Side-chain chemistry of a minibinder against a UBC core domain-containing protein

The site on this UBC core domain-containing protein posed a problem of mixed chemistry. Nonpolar side chains from its strands, helices and loops lay among acidic and neutral polar groups. Covering nonpolar surface is generally favorable, but taking water away from a polar group is costly unless the binder supplies a hydrogen bond or an opposite charge in return. An 89-residue minibinder met this surface with two of its helices.

Target sequence: MQCIQSSDYETLCVMSSSGTFKLTVEFTEEYPNKPPTVRFVSKMFHPNVYADGSICLDILQNRWSPTYDVSSILTSIQSLLDEPNPNSPANSQAAQLYQENKREYEKRVSAIVEQSWRDC

Starting binder sequence: SRRRLRRMMRQANELFKRAMERGMSRKALRVVAFLFISMDRIEKEFPGLSDKERAEILIRENEEAMRKEGASEEEVRLASEDMREVLSQ

Computation, not experiment, supplied every structure and every effect on binding described here. In the starting model, the binder's first helix lay against target residues including Glu10, Leu12 and Phe27, while its second ran from the target's Glu114 and Trp117 to its Asp69, Val70, Ser71 and Leu74. Each design below made one replacement in the working design, meaning the best so far, and was compared with it.

1. The first design had glutamate in place of Asp40, a second-helix residue that touched and hydrogen-bonded to the target's Ser71, close to the like charge of its Asp69. This variant was predicted to be a stronger binder than the start, and became the working design. Glu40 kept the hydrogen bond, added one to the Ser71 backbone and rested against Asp69. The extra methylene probably gave the carboxylate enough reach for bonds that outweighed the repulsion.

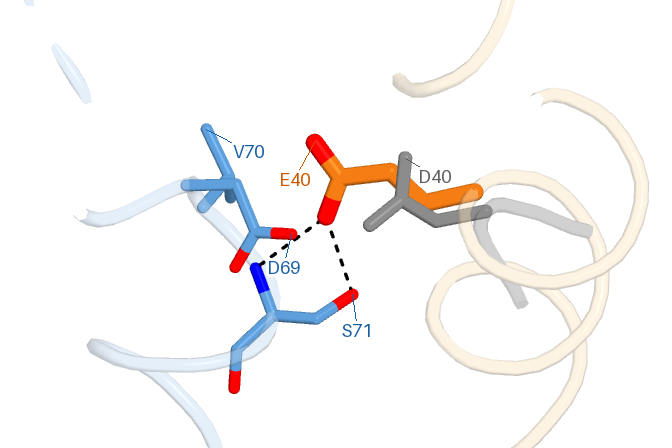
Glutamate (orange) in place of binder Asp40 (gray), with target Asp69, Val70 and Ser71 (blue). Each close-up shows one of several predicted models, with close polar atoms joined by dashes; only those that persist from model to model count as bonds in the text.

2. Glutamine was put in place of Glu40, which bonded to both the side chain and the backbone of the target's Ser71. Predicted affinity worsened greatly. Gln40 touched the target's Asp69 and bonded to the backbone of Val70 and Ser71, but lost the bond to the serine side chain; elsewhere, binder Met20 met target Cys120. Since glutamine nearly matches glutamate in shape, the carboxylate itself seemed to matter.

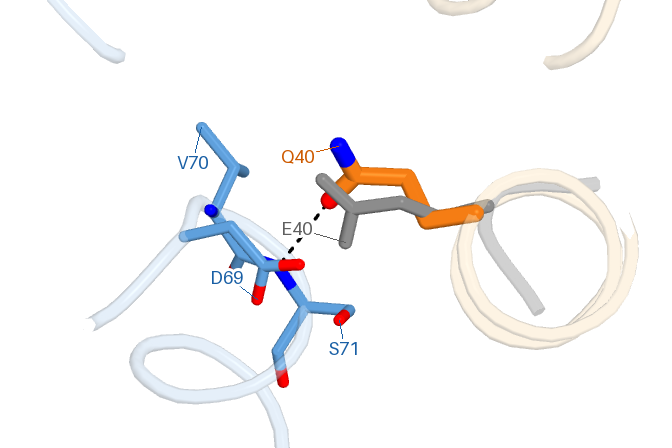
Glutamine in place of binder Glu40, with target Asp69, Val70 and Ser71.

3. This design had leucine in place of Phe36, whose ring extended from the second helix to the target's Leu12, Val70 and Leu74. The leucine form was predicted to perform far worse than the working design. Leu36 reached only Leu12, and the binder's Arg2 and Arg6 lost contact with target Phe27 and Glu10, respectively. Leucine was apparently too small to span this nonpolar patch.

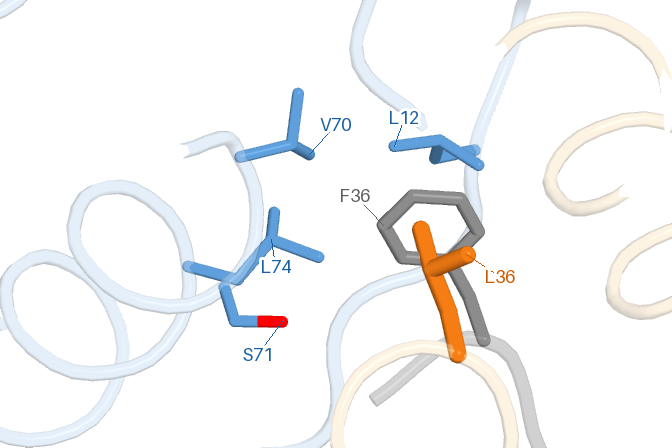
Leucine in place of binder Phe36, with target Leu12, Val70, Ser71 and Leu74.

4. Lysine in place of Glu40 reversed the charge of the residue that lay against the target's Asp69 and bonded to its Ser71. Computed binding suffered badly, and the binder could not be placed reliably on the target. Although lysine might attract Asp69, its ammonium group cannot accept hydrogen bonds, which may have been the more important task.

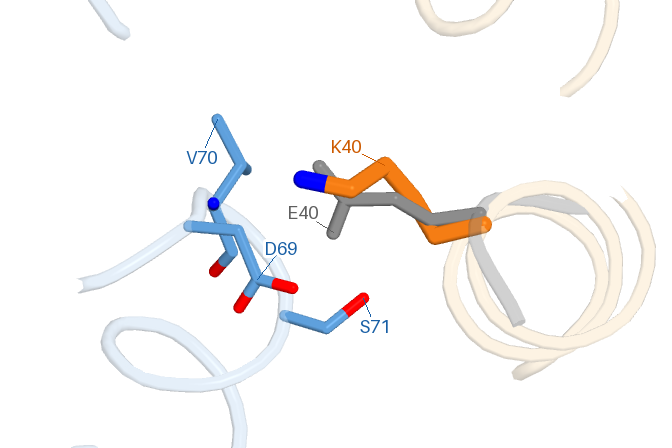
Lysine in place of binder Glu40, laid onto the earlier design's pose, with target Asp69, Val70 and Ser71.

5. Glycine was put in place of Arg30, a second-helix residue that only grazed the target's Met15, Ser16 and Ser17. After this replacement, the binder was expected to bind more loosely. Gly30 retained only a faint contact with Met15. So little contact was lost that the cause may have lain partly in the helix, which glycine's flexibility tends to destabilize.

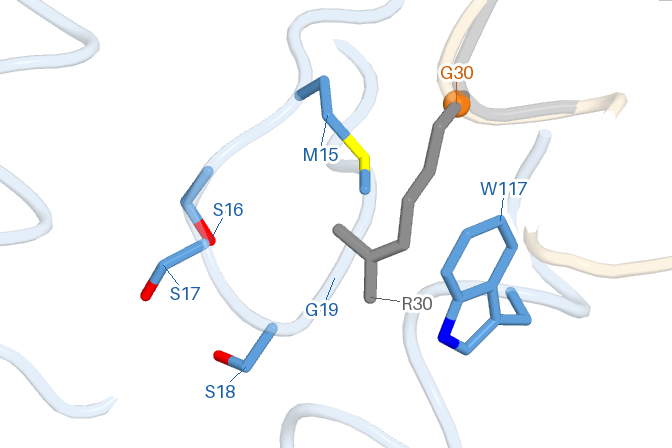
Glycine in place of binder Arg30, with target residues including Met15, Ser16 and Ser17.

6. This design had isoleucine in place of Met9, which lay in the first helix against the target's Glu10, Leu12, Val25 and Phe27. With isoleucine there, modelled binding was about the same, and Met9 stayed. Ile9 kept all these partners except Val25, while binder Asn13 gained a hydrogen bond to the backbone of target Thr11. Either nonpolar side chain seemed to cover enough surface.

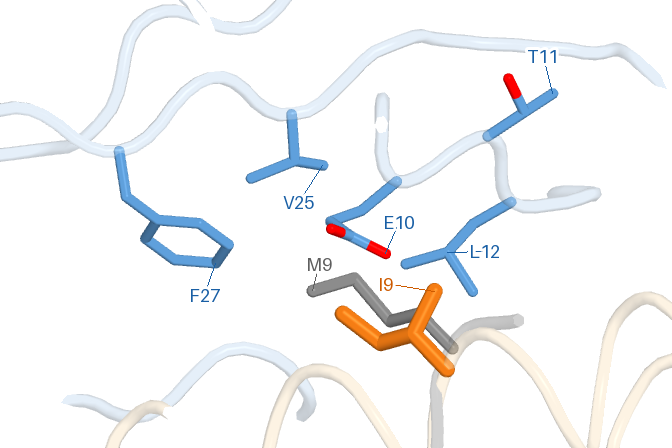
Isoleucine in place of binder Met9, with target Glu10, Thr11, Leu12, Val25 and Phe27.

7. Glycine was tried in place of Arg26, a second-helix residue that formed a salt bridge with the target's Glu114 and leaned on its Trp117. The variant was predicted to be a far weaker binder than the working design, and gave no trustworthy model of the complex. Removing the side chain presumably sacrificed both interactions and may also have loosened the helix.

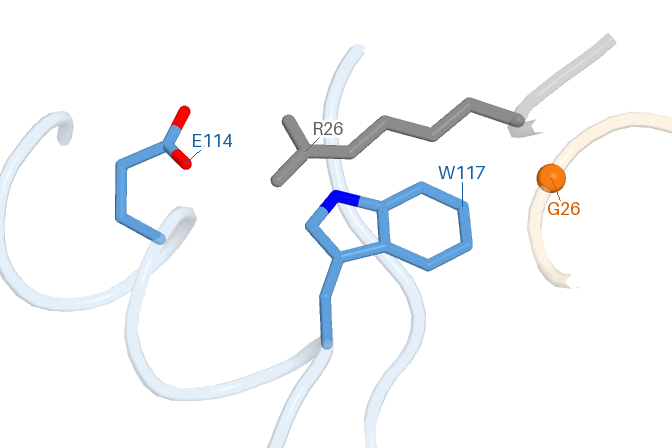
Glycine in place of binder Arg26, laid onto the earlier design's pose, with target Glu114 and Trp117.

8. Tyrosine went in place of Glu40, the binder's hydrogen-bonding partner for target Ser71. Predicted affinity fell steeply. No dependable arrangement of the two proteins emerged, so new contacts could not be assigned. A bulky, neutral ring was probably unable to put an acceptor where the carboxylate had been.

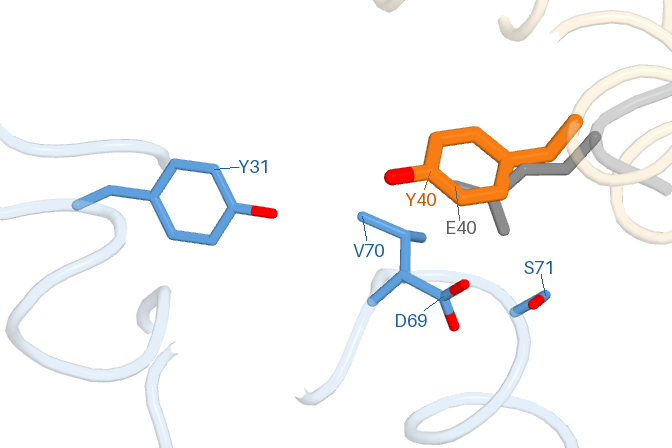
Tyrosine in place of binder Glu40, with target Tyr31, Asp69, Val70 and Ser71.

9. This design had tyrosine in place of Arg6, a first-helix residue touching the target's Asp8, Glu10 and Phe27. The tyrosine form performed on a par with the working design in the prediction, and was not kept. Tyr6 contacted target Tyr9, Glu10 and Phe27 and bonded to the Phe27 backbone, while binder Arg2 settled against target Thr28. These gains may have offset the loss of a positive charge near acidic residues.

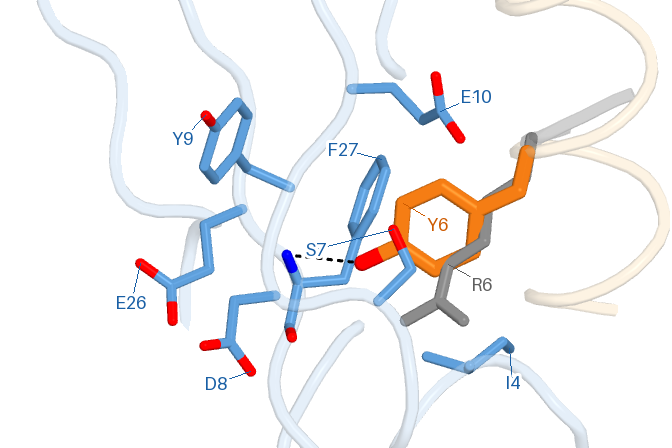
Tyrosine in place of binder Arg6, with target residues including Asp8, Tyr9, Glu10 and Phe27.

10. Methionine was put in place of Arg26, the partner of the target's Glu114 and Trp117. Predicted binding suffered. Met26 kept contact with Trp117 and reached target Met15, and binder Arg2 gained a salt bridge with target Glu29. Methionine could imitate arginine's hydrocarbon stem, but the new contacts apparently did not repay the lost pairing with Glu114.

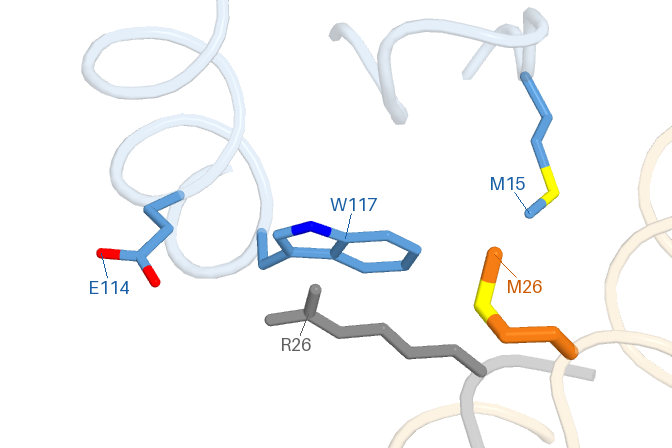
Methionine in place of binder Arg26, with target Met15, Glu114 and Trp117.

11. Tryptophan in place of Arg26 brought a large aromatic group to the same position by the target's Glu114 and Trp117. After this replacement, the binder was predicted to hold less tightly. Trp26 lost both partners and lay against target Met15, which binder Leu29 now also touched. Added nonpolar bulk seemed an inadequate substitute for arginine's charge and flexibility.

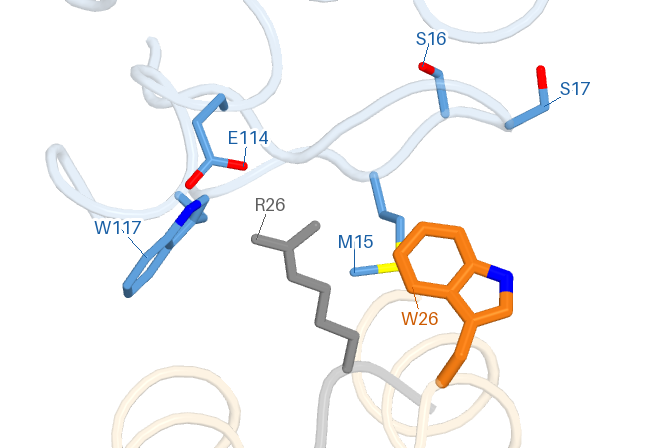
Tryptophan in place of binder Arg26, with target residues including Met15, Glu114 and Trp117.

12. Serine was tried in place of Asn13, a first-helix residue that just brushed the target's Thr11. With serine there, the binder was expected to bind about as well, and Asn13 stayed. Ser13 made the same marginal contact, suggesting that neither small polar side chain contributed much.

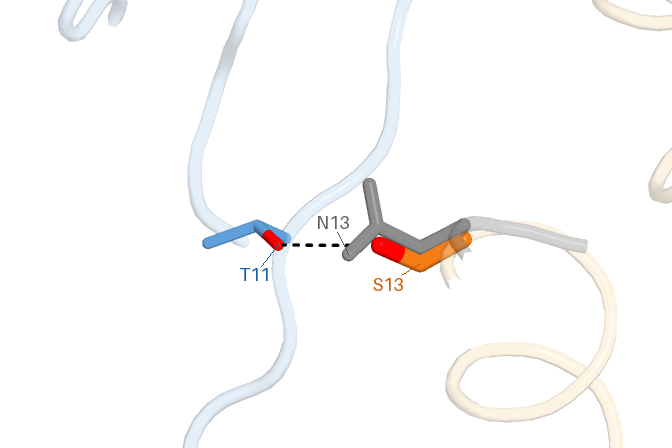
Serine in place of binder Asn13, with target Thr11.

13. This design had serine in place of Leu5, which sat in the first helix against the target's Phe27, Tyr31 and Val70. The variant was computed to be a much weaker binder than the working design, and its position on the target was left uncertain. A small hydroxyl-bearing side chain probably could not cover this aromatic and aliphatic cluster.

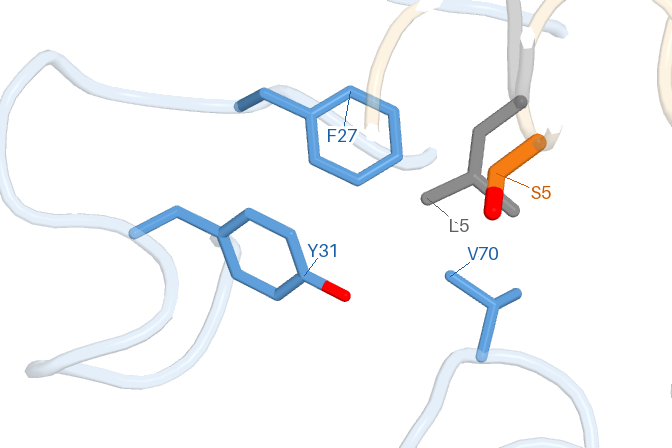
Serine in place of binder Leu5, with target Phe27, Tyr31 and Val70.

14. Isoleucine in place of Leu5 moved the branch point of the side chain that touched the target's Phe27, Tyr31 and Val70. Predicted affinity improved, and Ile5 joined Glu40 in the working design. In this model Ile5 touched only Phe27, so the contacts did not explain the gain. A better fit of an equally nonpolar shape was one possibility.

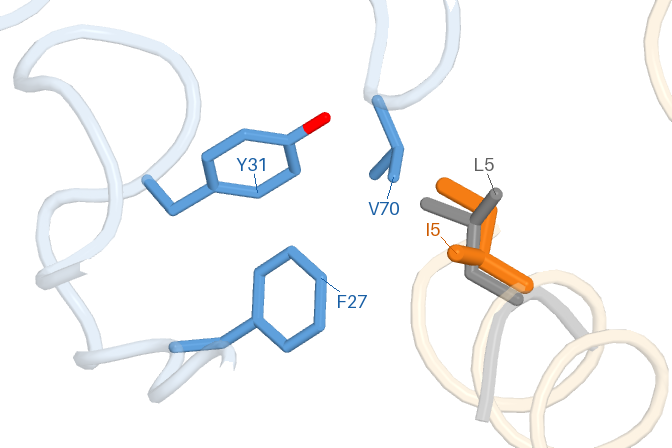
Isoleucine in place of binder Leu5, with target Phe27, Tyr31 and Val70.

15. Valine went in place of Glu40, which touched the target's Asp69 and bonded to its Ser71. The valine form was predicted to perform far worse than the working design. Val40 touched Ser71 without hydrogen bonding. Binder Asn13 gained contacts with target Thr11 and Leu12, but the binder's Arg6 and Lys44 no longer rested against target Phe27 and Asp69, respectively. Nonpolar contact apparently could not replace the carboxylate's bonds.

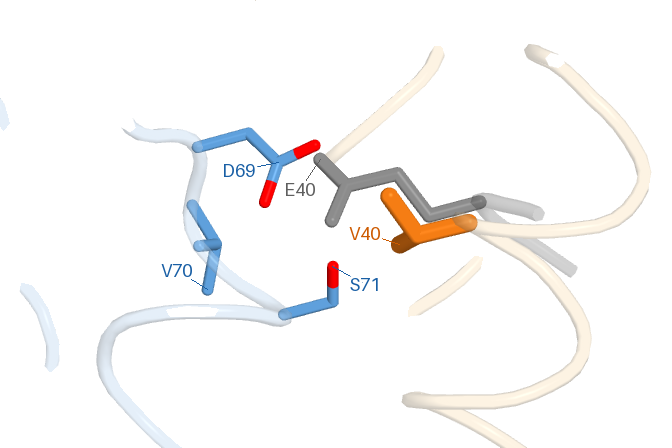
Valine in place of binder Glu40, with target Asp69, Val70 and Ser71.

16. Glutamine was put in place of Arg26, which paired with the target's Glu114 and lay against its Trp117. Modelled binding suffered severely. Gln26 preserved the Trp117 contact but could form no salt bridge. Together with the other replacements here, this pointed to the positive charge as important; methionine and tryptophan may have softened its loss by reaching target Met15.

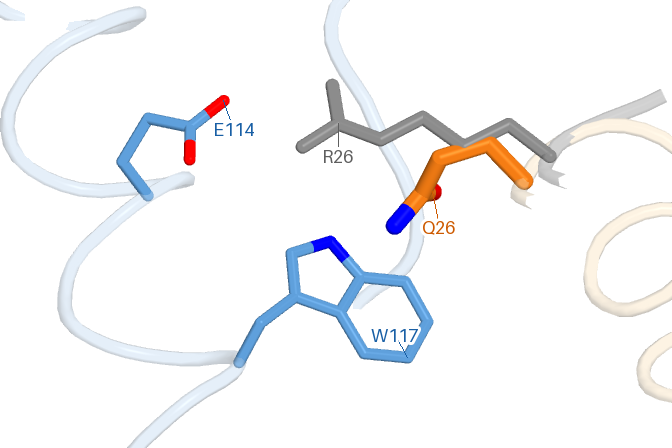
Glutamine in place of binder Arg26, with target Glu114 and Trp117.

17. This design had aspartate in place of Phe34, a second-helix residue that made no consistent contact with the target. After this replacement, the binder was predicted to bind more tightly, and Asp34 entered the working design. It formed a hydrogen bond with the target's Gln78. The short carboxylate probably helped by accepting a bond from that amide, for which the phenyl ring was a poor partner.

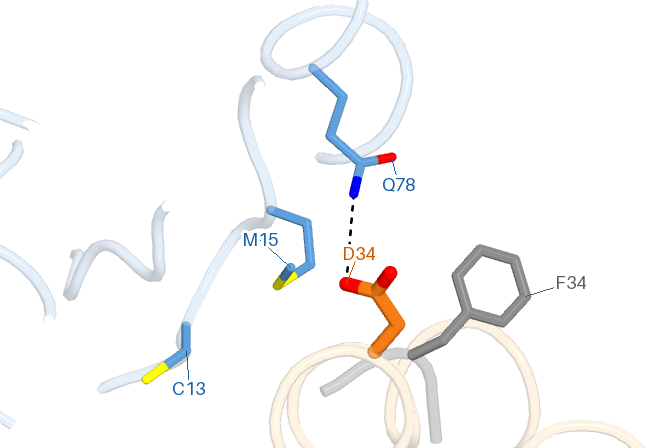
Aspartate in place of binder Phe34, with target Cys13, Met15 and Gln78.

18. Histidine was tried in place of Phe36, the ring covering the target's Leu12, Val70 and Leu74. With histidine there, the binder was expected to bind less well. His36 touched target Ser71 and Leu74 but left Leu12 and Val70. The binder's Met9 and Asn13 gained contacts, while its Ile37 and Lys44 lost some and its Arg26 lost the salt bridge to target Glu114. The smaller, more polar ring seemed to suit the patch poorly and shift the wider interface.

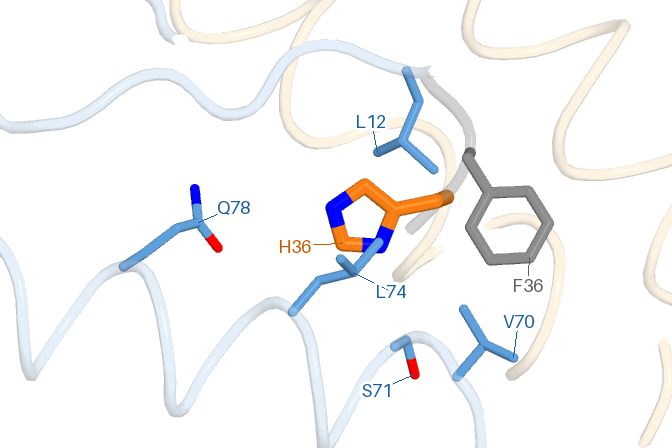
Histidine in place of binder Phe36, with target residues including Leu12, Val70, Ser71 and Leu74.

19. Proline was put in place of Glu40, the residue bonded to the target's Ser71 beside its Asp69. This variant was predicted to be a far weaker binder than the working design. Pro40 only skimmed target Asp69, Val70 and Ser71. The binder's Ile5, Phe36 and Ile37 gained contacts, but its Arg6 and Met9 parted from target Phe27, and Met9 also from Val25. Proline lacked the carboxylate and probably distorted the second helix as well.

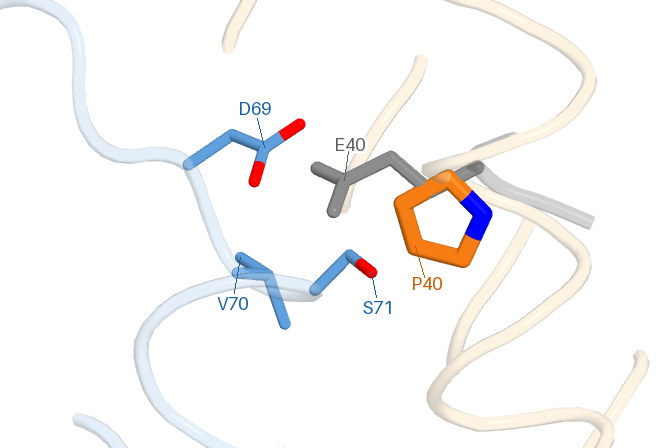
Proline in place of binder Glu40, with target Asp69, Val70 and Ser71.

The best overall was design 17, with isoleucine in place of Leu5, aspartate in place of Phe34 and glutamate in place of Asp40. It was predicted to bind far better than the start, and its interface was modelled with confidence.

Final binder sequence: SRRRIRRMMRQANELFKRAMERGMSRKALRVVADLFISMERIEKEFPGLSDKERAEILIRENEEAMRKEGASEEEVRLASEDMREVLSQ

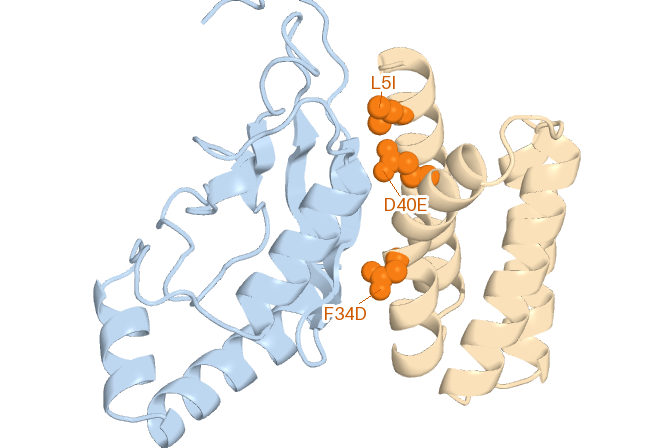
The whole final complex, with the target pale blue, the binder pale orange and the side chains that differ from the start as orange spheres.

On the nonpolar parts of the site, the predictions favored side chains of a particular size and shape. Binder position 36 did best with phenylalanine spanning the target's Leu12, Val70 and Leu74, where leucine and histidine both fell short. Position 5 preferred isoleucine, which met target Phe27 and Tyr31 in the final model, to leucine, and fared very poorly with serine. There was more latitude at positions 6, 9 and 13, although each was tested with only one alternative.

On the polar parts, the predictions favored arginine at binder position 26 for the target's Glu114 and Trp117, aspartate at 34 for its Gln78, and glutamate at 40 for the side chain and backbone of its Ser71, despite the neighboring Asp69. By the same predictions, the choices to avoid were a neutral residue at 26, glycine at 30, and any replacement that removed the carboxylate at 40, even one that relieved the apparent clash of charges.